Changing a minibinder against a Streptomycetaceae STAS domain protein

The target is a STAS domain-containing protein from Streptomycetaceae, with this sequence: MPMPSPATPALLATVSPTVAADHAVVRVAGEIDADSVAPLHEALDVCIRAGVRTLLVDAQGVTFCDTTAVNVLLTAARQAAATGATLTVGRPSPEMARLLDLTATAAYLLPAPDPPPTVPGHVSDVPAGCTR

The starting design is an 86-residue minibinder: SRRRRIRRFVEGFLEVFEGVAEFLLERAREELGAEEAIRALARLFRRNLREAVDEYVDYDPEDEDYIDEEIDEAVEAFERVLRAAA

Folding the sequences together gives this model.
Amino acid sequence: MPMPSPATPALLATVSPTVAADHAVVRVAGEIDADSVAPLHEALDVCIRAGVRTLLVDAQGVTFCDTTAVNVLLTAARQAAATGATLTVGRPSPEMARLLDLTATAAYLLPAPDPPPTVPGHVSDVPAGCTR
Amino acid sequence: SRRRRIRRFVEGFLEVFEGVAEFLLERAREELGAEEAIRALARLFRRNLREAVDEYVDYDPEDEDYIDEEIDEAVEAFERVLRAAA
Repeated sequence: MPMPSPATPALLATVSPTVAADHAVVRVAGEIDADSVAPLHEALDVCIRAGVRTLLVDAQGVTFCDTTAVNVLLTAARQAAATGATLTVGRPSPEMARLLDLTATAAYLLPAPDPPPTVPGHVSDVPAGCTR
Repeated sequence: SRRRRIRRFVEGFLEVFEGVAEFLLERAREELGAEEAIRALARLFRRNLREAVDEYVDYDPEDEDYIDEEIDEAVEAFERVLRAAA
């Protein structure tokens, strides 16, 4: 809520949790790294302790994300699963999606895509892309 | 320092992969034996880590040997986690 001082909200991480019934949405914006990840971690923890069944991290506003942020998301996803809940990350920027792909966490954190056309199996290529 | 940033990045990347190691191994084992799966995942990890360092870490050409050493150590650590999970 930057009404009185709108000067720098785009440079800081902002985290806006919303809980309604069994669902939580955590909107995240800005640069999320080791220096700015704590509010995200706290918001996720609060939502999980509230007992939600679904937790959506809306990443549309994220302009930068590093492996520290990915670790917090992965840890929260495992904590949610331990309570029977599901955490997913929605609307990641191309940069964030790239990092999730590079860290092999996209299949765990992102919503399932539509089914692809059937592709014949191959044995010569090591399953480097274990995303399928 | 620049080298400390490299090490931190490599360690963080490794930590993420360690967190999904059992998931990745289970999927690879559907088509491969245990040893082949471990080798395939170690190659995936090394390739992806190198790409991530090149995309996300600001370093000088003089750091290349250091980066190679850090990646080698991280691959060995990941392999140990995979073998423990297998």

All structures and effects described here are computed by a prediction model rather than measured, so real binding may differ.

We begin with tyrosine in place of Phe13, in the binder's first helix, and the design ranks far worse. The phenylalanine rests against the target's Thr67, Leu102 and Thr103, but with tyrosine the model cannot settle on a reliable complex. The only addition is a hydroxyl group, which suggests a close-fitting, largely nonpolar site with little room for a polar tip. The starting sequence remains our working design.

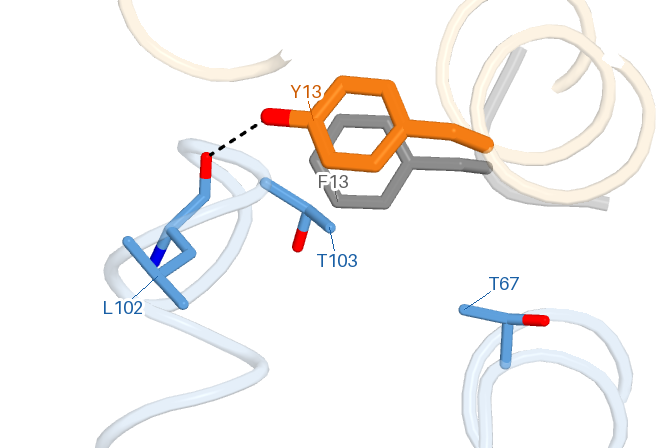
Tyrosine in place of Phe13 near the target's Thr67, Leu102 and Thr103, with the old side chain gray, the new one orange and target residues blue, as in all the close-ups. Throughout, dashed lines are the polar contacts of just the one model drawn; the text follows the consensus of the predictions, so the two can differ.

Further along that helix, asparagine in place of Val20 is predicted to stabilize the complex. Valine lies against the target's Leu74. Asparagine keeps that contact and adds a hydrogen bond to the backbone of the target's Ala104, in a loop. Loops often leave backbone groups available for bonding, and a short amide can plausibly reach one without demanding much more space. Asn20 becomes part of the working design.

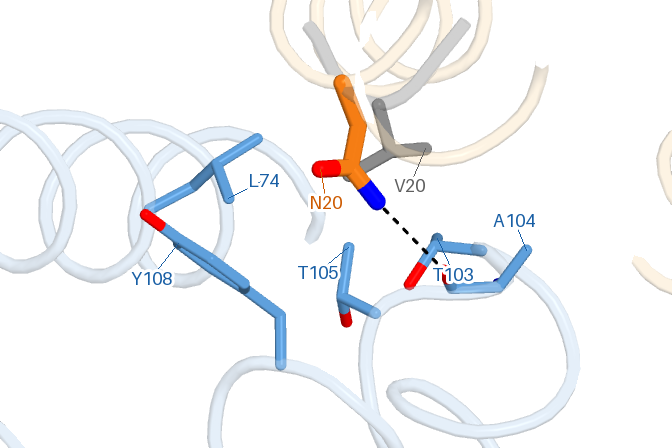
Asparagine in place of Val20, with the target's Leu74, Thr103, Ala104, Thr105 and Tyr108.

The next design combines methionine in place of Phe17, phenylalanine in place of Leu24, leucine in place of Arg27 and, in the second helix, aspartate in place of Glu51. Computed binding goes down sharply. The new residues at 24 and 27 both reach the target's Tyr108, but there are losses elsewhere. Methionine keeps the target's Thr103 while giving up Ala104, and the shorter aspartate no longer forms the salt bridge to the target's Arg98. The binder's Val16 also leaves Thr103, and its Asn20 loses the bond to the loop. We cannot single out one change as the cause, and none is kept.

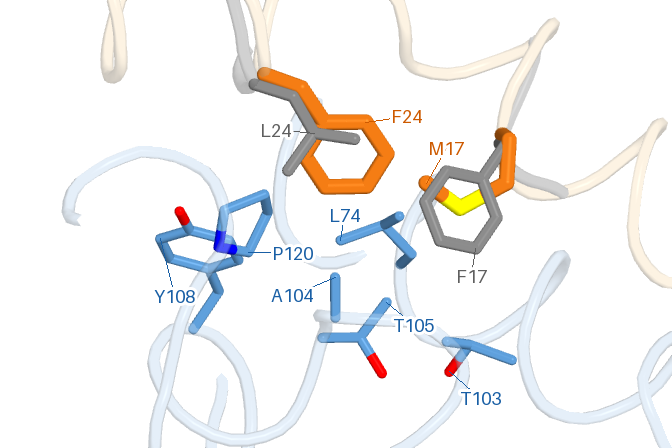
Phenylalanine in place of Leu24 and methionine in place of Phe17, with target residues including Thr103, Ala104 and Tyr108.

Now take aspartate in place of Glu22, in the first helix. This design ranks about the same as the working design. The glutamate has no lasting contact with the target, whereas the aspartate forms a salt bridge with the target's Arg78. Charged groups exposed to water are already well solvated, which may be why pairing them brings no clear gain. We stay with Glu22.

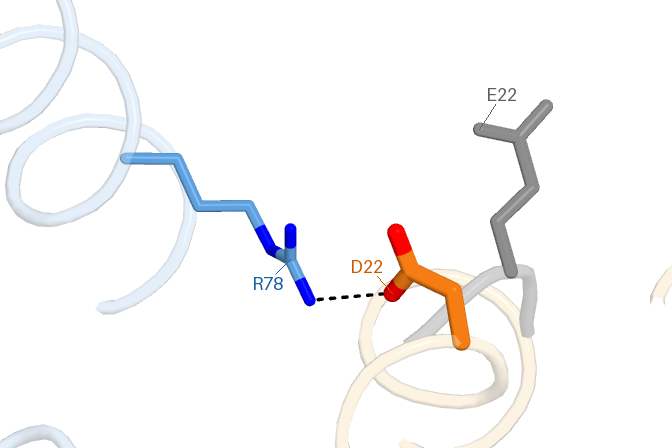
Aspartate in place of Glu22, beside the target's Arg78.

Suppose we put leucine in place of each of Phe13, Phe17 and Phe23, together with lysine in place of Arg27. The result is expected to reduce affinity greatly, and no dependable binding arrangement emerges. In the working design, these rings cover a stretch of the target: Phe13 meets Leu102 and Thr103, Phe17 meets Thr103 and Ala104, and Phe23 meets Ala107 and Tyr108. Arg27 only grazes the target's Ala107. Leucine is hydrophobic too, but it is smaller and lacks a flat face, so lost packing is a reasonable guess for the group as a whole. All of these changes are dropped.

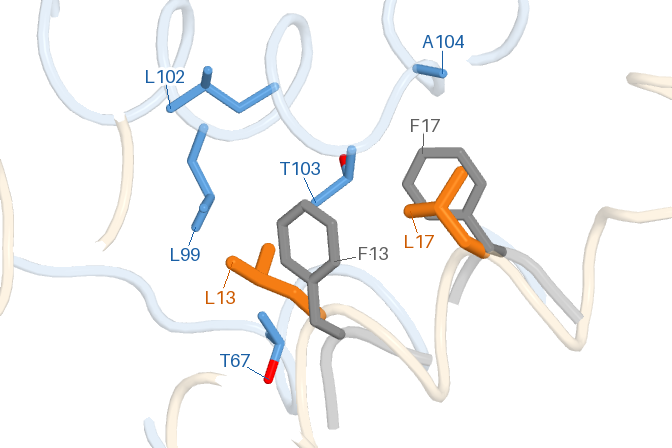
Leucine in place of Phe13 and of Phe17, with the target's Thr67, Leu99, Leu102, Thr103 and Ala104.

Over in the second helix, glutamine in place of Asn48 makes computed binding go down. Asparagine leans on the target's Leu102 and hydrogen bonds to that residue's backbone. Glutamine still touches Leu102, but its amide, one carbon further out, bonds to the backbone of the target's Asp101 instead. The binder's Glu51 picks up a contact with Leu102, without rescuing the design. It seems to matter which backbone group receives the bond, and Asn48 stays.

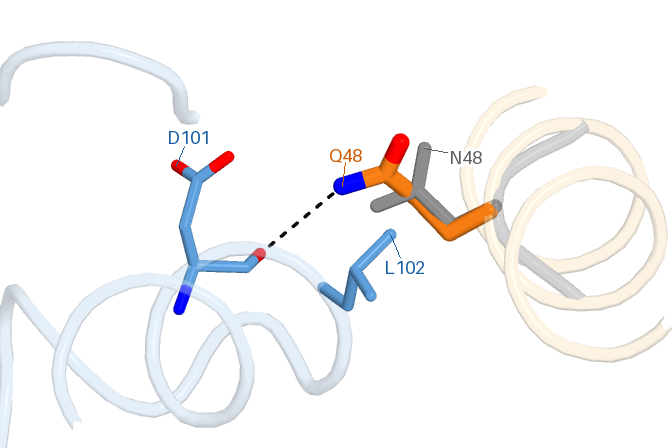
Glutamine in place of Asn48, with the target's Asp101 and Leu102.

Another design brings together tyrosine in place of Gly12, isoleucine in place of Phe13, threonine in place of Phe17 and leucine in place of Asn48. It ranks far worse, and the model is unsure where the binder sits. Beforehand, Gly12 just brushes the target's Thr67, the phenylalanines cover its residues from Leu102 to Ala104, and Asn48 bonds to the Leu102 backbone. Removing both rings and that amide probably strips much of the support from one patch, although the separate effects are unknown. The working design is unchanged.

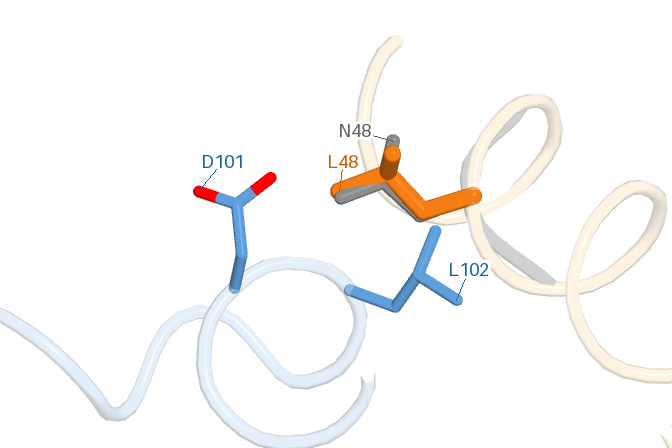
Leucine in place of Asn48, laid onto the working design's pose beside the target's Asp101 and Leu102.

With tryptophan in place of Phe23, in the first helix, computed binding holds roughly steady. Phenylalanine contacts the target's Ala107 and Tyr108, while tryptophan retains only Tyr108. The position apparently has room for a larger ring but gains nothing from it, so we keep the phenylalanine.

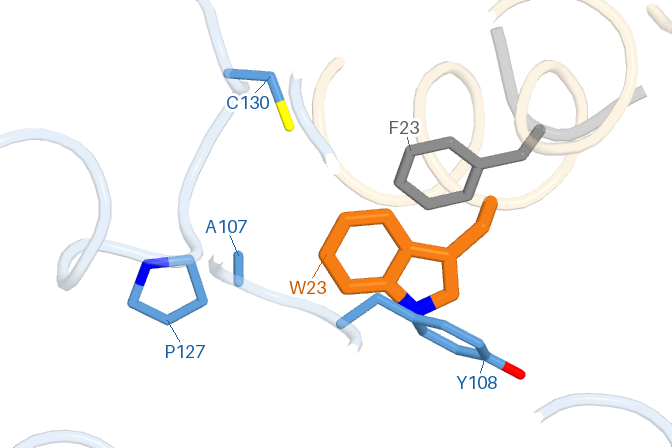
Tryptophan in place of Phe23, with target residues including Ala107 and Tyr108.

Serine in place of Glu15, also in the first helix, is expected to leave affinity about where it is. The glutamate makes only glancing contact with the target's Asn71, and the serine forms a hydrogen bond to it. That bond may simply replace one that each partner could make with water. Glu15 is retained.

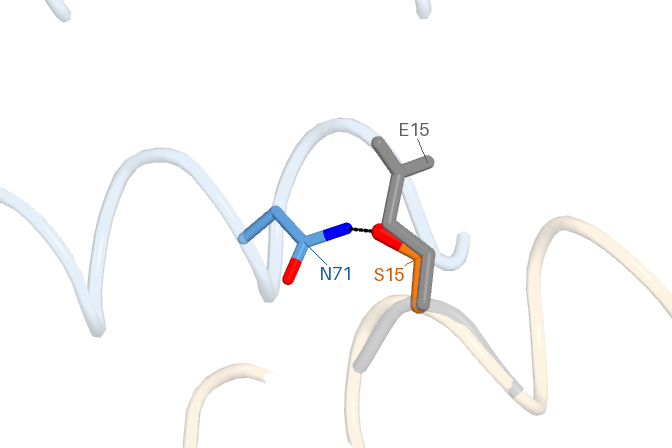
Serine in place of Glu15, next to the target's Asn71.

Next comes glutamine in place of Arg27, which hardly moves the ranking. The arginine's contact with the target's Ala107 is marginal, and glutamine has no persistent partner at all. This part of the first helix appears to lie at the fringe of the interface, where the positive charge contributes little. We carry on with Arg27.

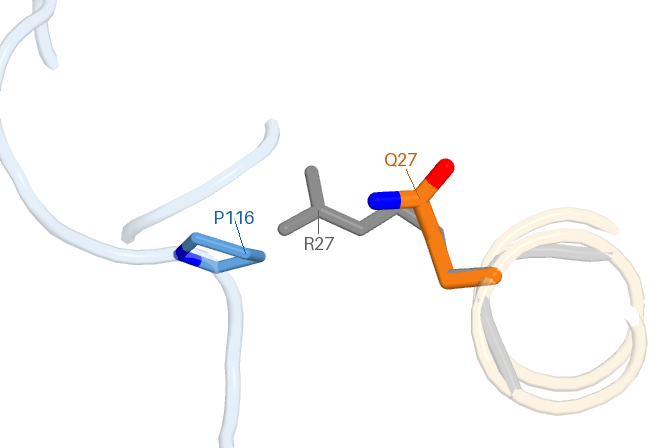
Glutamine in place of Arg27, with the target's Pro116.

Leucine in place of Asn48, this time on its own, is predicted to destabilize the complex. Leucine still sits against the target's Leu102, but its side chain cannot hydrogen bond to the backbone there. The binder's Leu24 also loses touch with the target's Ala104. Glutamine and leucine both keep the packing at position 48, both give up the bond to Leu102, and both rank lower. That points to the well-placed amide as the useful feature, and the asparagine remains.

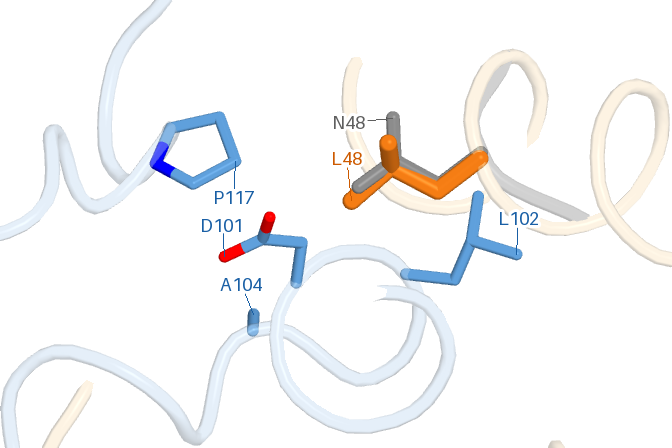
Leucine in place of Asn48, with target residues including Asp101, Leu102 and Ala104.

Back in the first helix, we have tyrosine in place of Asn20, and the design ranks worse. Like asparagine, tyrosine touches the target's Leu74 and bonds to the Ala104 backbone. It also packs against the target's Thr105 and bonds to the backbone of Thr103 and Thr105. Meanwhile, the binder's Leu24 comes away from Ala104. Perhaps the bulky ring makes its contacts at the expense of the fit around it, so a richer set of bonds need not mean a better design. Asn20 is kept.

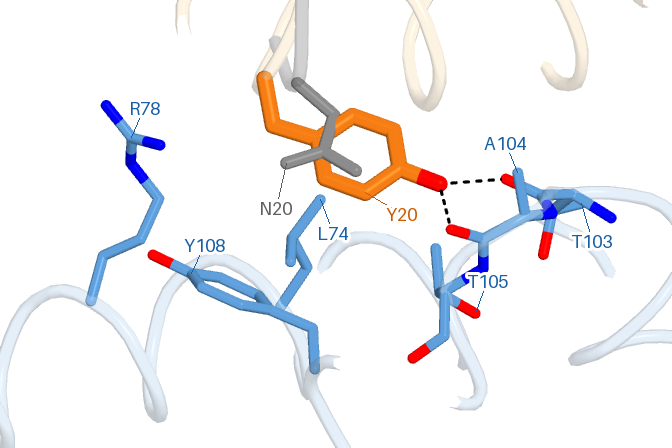
Tyrosine in place of Asn20, with the target's Leu74, Arg78, Thr103, Ala104, Thr105 and Tyr108.

One turn earlier, leucine in place of Val16 is expected to reduce affinity by a large margin. Both side chains touch the same target residues, Thr67, Val70, Asn71 and Thr103, so those contacts do not explain the drop. The one clue is that the binder's Asn20 no longer reaches the target's Leu74. The longer leucine may wedge the helix slightly away from a snug site, though that is an inference. We hold on to the valine.

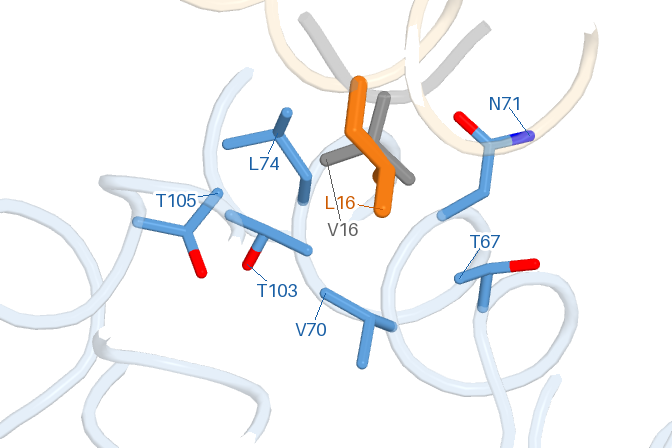
Leucine in place of Val16, among the target's Thr67, Val70, Asn71, Leu74, Thr103 and Thr105.

For asparagine in place of Glu15, the predicted stability of the complex is essentially unchanged. Old and new side chains alike only skim the target's Asn71. Taken with the serine result, this suggests that position 15 accepts a range of polar residues, charged or neutral. The working design keeps its glutamate.

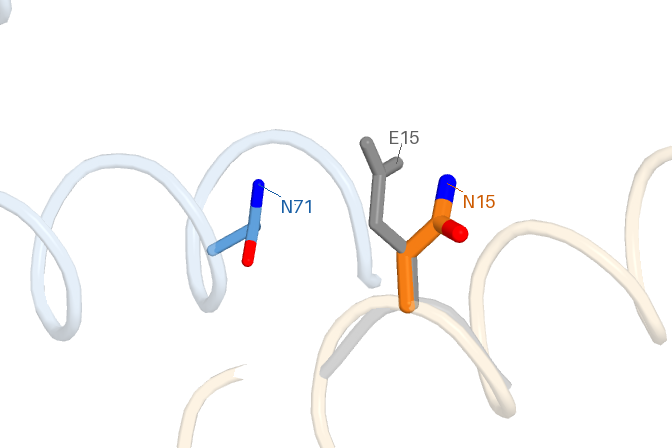
Asparagine in place of Glu15, next to the target's Asn71.

Now consider glutamine in place of Gly12, tyrosine in place of Phe17, lysine in place of Gly19 and, in the third helix, tyrosine in place of Phe78. Computed binding goes up. Where glycine scarcely meets the target's Thr67, Gln12 hydrogen bonds to it. Tyr17 preserves the ring's packing on the target's Thr103 and Ala104 and adds a hydrogen bond to the Leu102 backbone. Lys19 keeps the bond that the glycine backbone makes to the target's Arg78, while its side chain lies along the target's Leu74 and Arg78 and bonds to Asn71 and Thr75. The binder's residue 78 has no stable contact with the target in either form.

The new bonds thus come on top of the existing packing, and replacing glycines may also steady the first helix. Since the changes arrive together, we cannot credit any one of them. All four enter the working design.

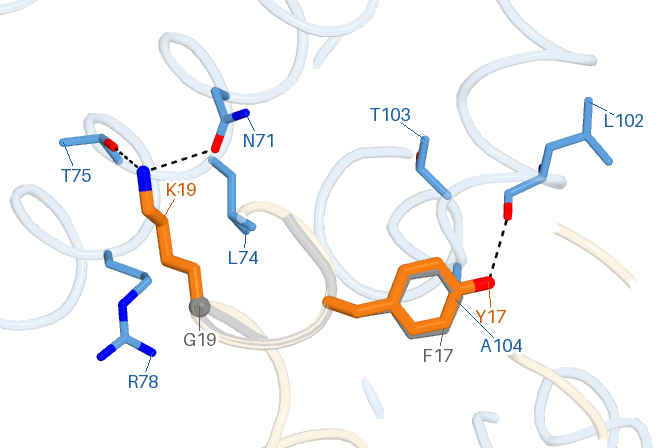
Lysine in place of Gly19 and tyrosine in place of Phe17, with the target's Asn71, Leu74, Thr75, Arg78, Leu102, Thr103 and Ala104.

From there, we take arginine in place of Asn20, valine in place of Leu24, serine in place of Glu55 and glutamine in place of Tyr56. This combination is predicted to destabilize the complex severely. Arginine keeps the bond to the target's Ala104 backbone but leaves Leu74, valine falls short of Ala104, and serine gives up the salt bridge to the target's Arg98. Gln56 stays on the target's Leu99 and adds a bond to the Cys65 backbone.

Other binder residues rearrange too. Gln12 switches from the target's Thr67 to Asn71, Phe9 reaches Thr67 and Glu51 reaches Leu102, while Lys19 stops packing against Arg78 and Phe23 leaves Ala107. The losses presumably outweigh the gains, though we cannot divide the blame, and these changes are discarded.

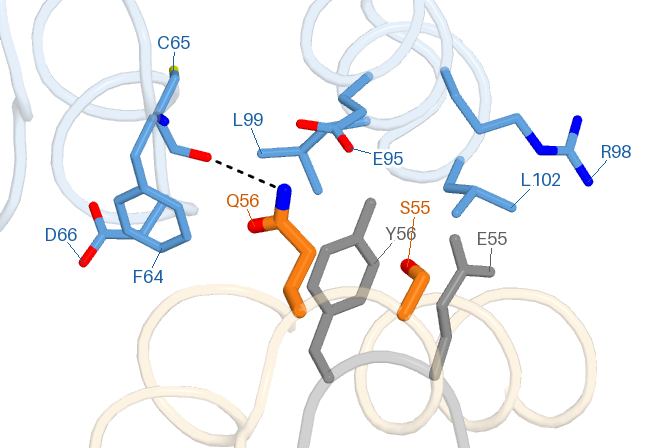
Glutamine in place of Tyr56 and serine in place of Glu55, with target residues including Cys65, Glu95, Arg98, Leu99 and Leu102.

The best design overall therefore carries Gln12, Tyr17, Lys19, Asn20 and Tyr78. It ranks far better than the start, and its interface is predicted with confidence. Here is its sequence: SRRRRIRRFVEQFLEVYEKNAEFLLERAREELGAEEAIRALARLFRRNLREAVDEYVDYDPEDEDYIDEEIDEAVEAYERVLRAAA

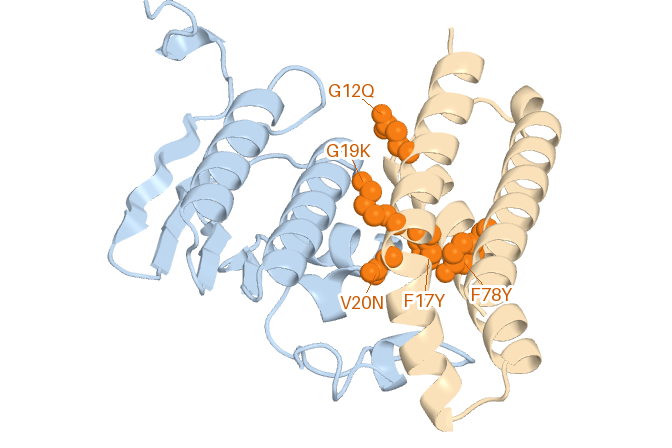
The whole final complex, with the target pale blue, the binder pale orange and the side chains that differ from the start as orange spheres.

So what does this target want from a binder? The predictions favor a closely fitted nonpolar center on the first helix: phenylalanine at 13 against the target's Leu102 and Thr103, and a compact valine at 16 against its Val70, Asn71 and Thr103. An aromatic ring at 17 covers the target's Thr103 and Ala104, while the binder's Phe23 and Leu24 extend the packing across Ala104, Ala107 and Tyr108.

Around that center, they favor polar groups of the right length, above all asparagine at 20 for the target's Ala104 backbone and at 48 for its Leu102 backbone. Gln12, Tyr17 and Lys19 add hydrogen bonds in the best design, but are supported only as a group with the binder's Tyr78. On the second helix, Glu51 and Glu55 pair with the target's Arg98 and Tyr56 covers its Leu99, although none is tested alone.

Binder positions 15, 22, 23 and 27 tolerate the single changes tried, without benefit. What the predictions argue against is a hydroxyl on the ring at 13, extra length at 16, a bulky ring at 20, a longer or nonpolar side chain at 48, and combinations that strip away the central aromatic rings.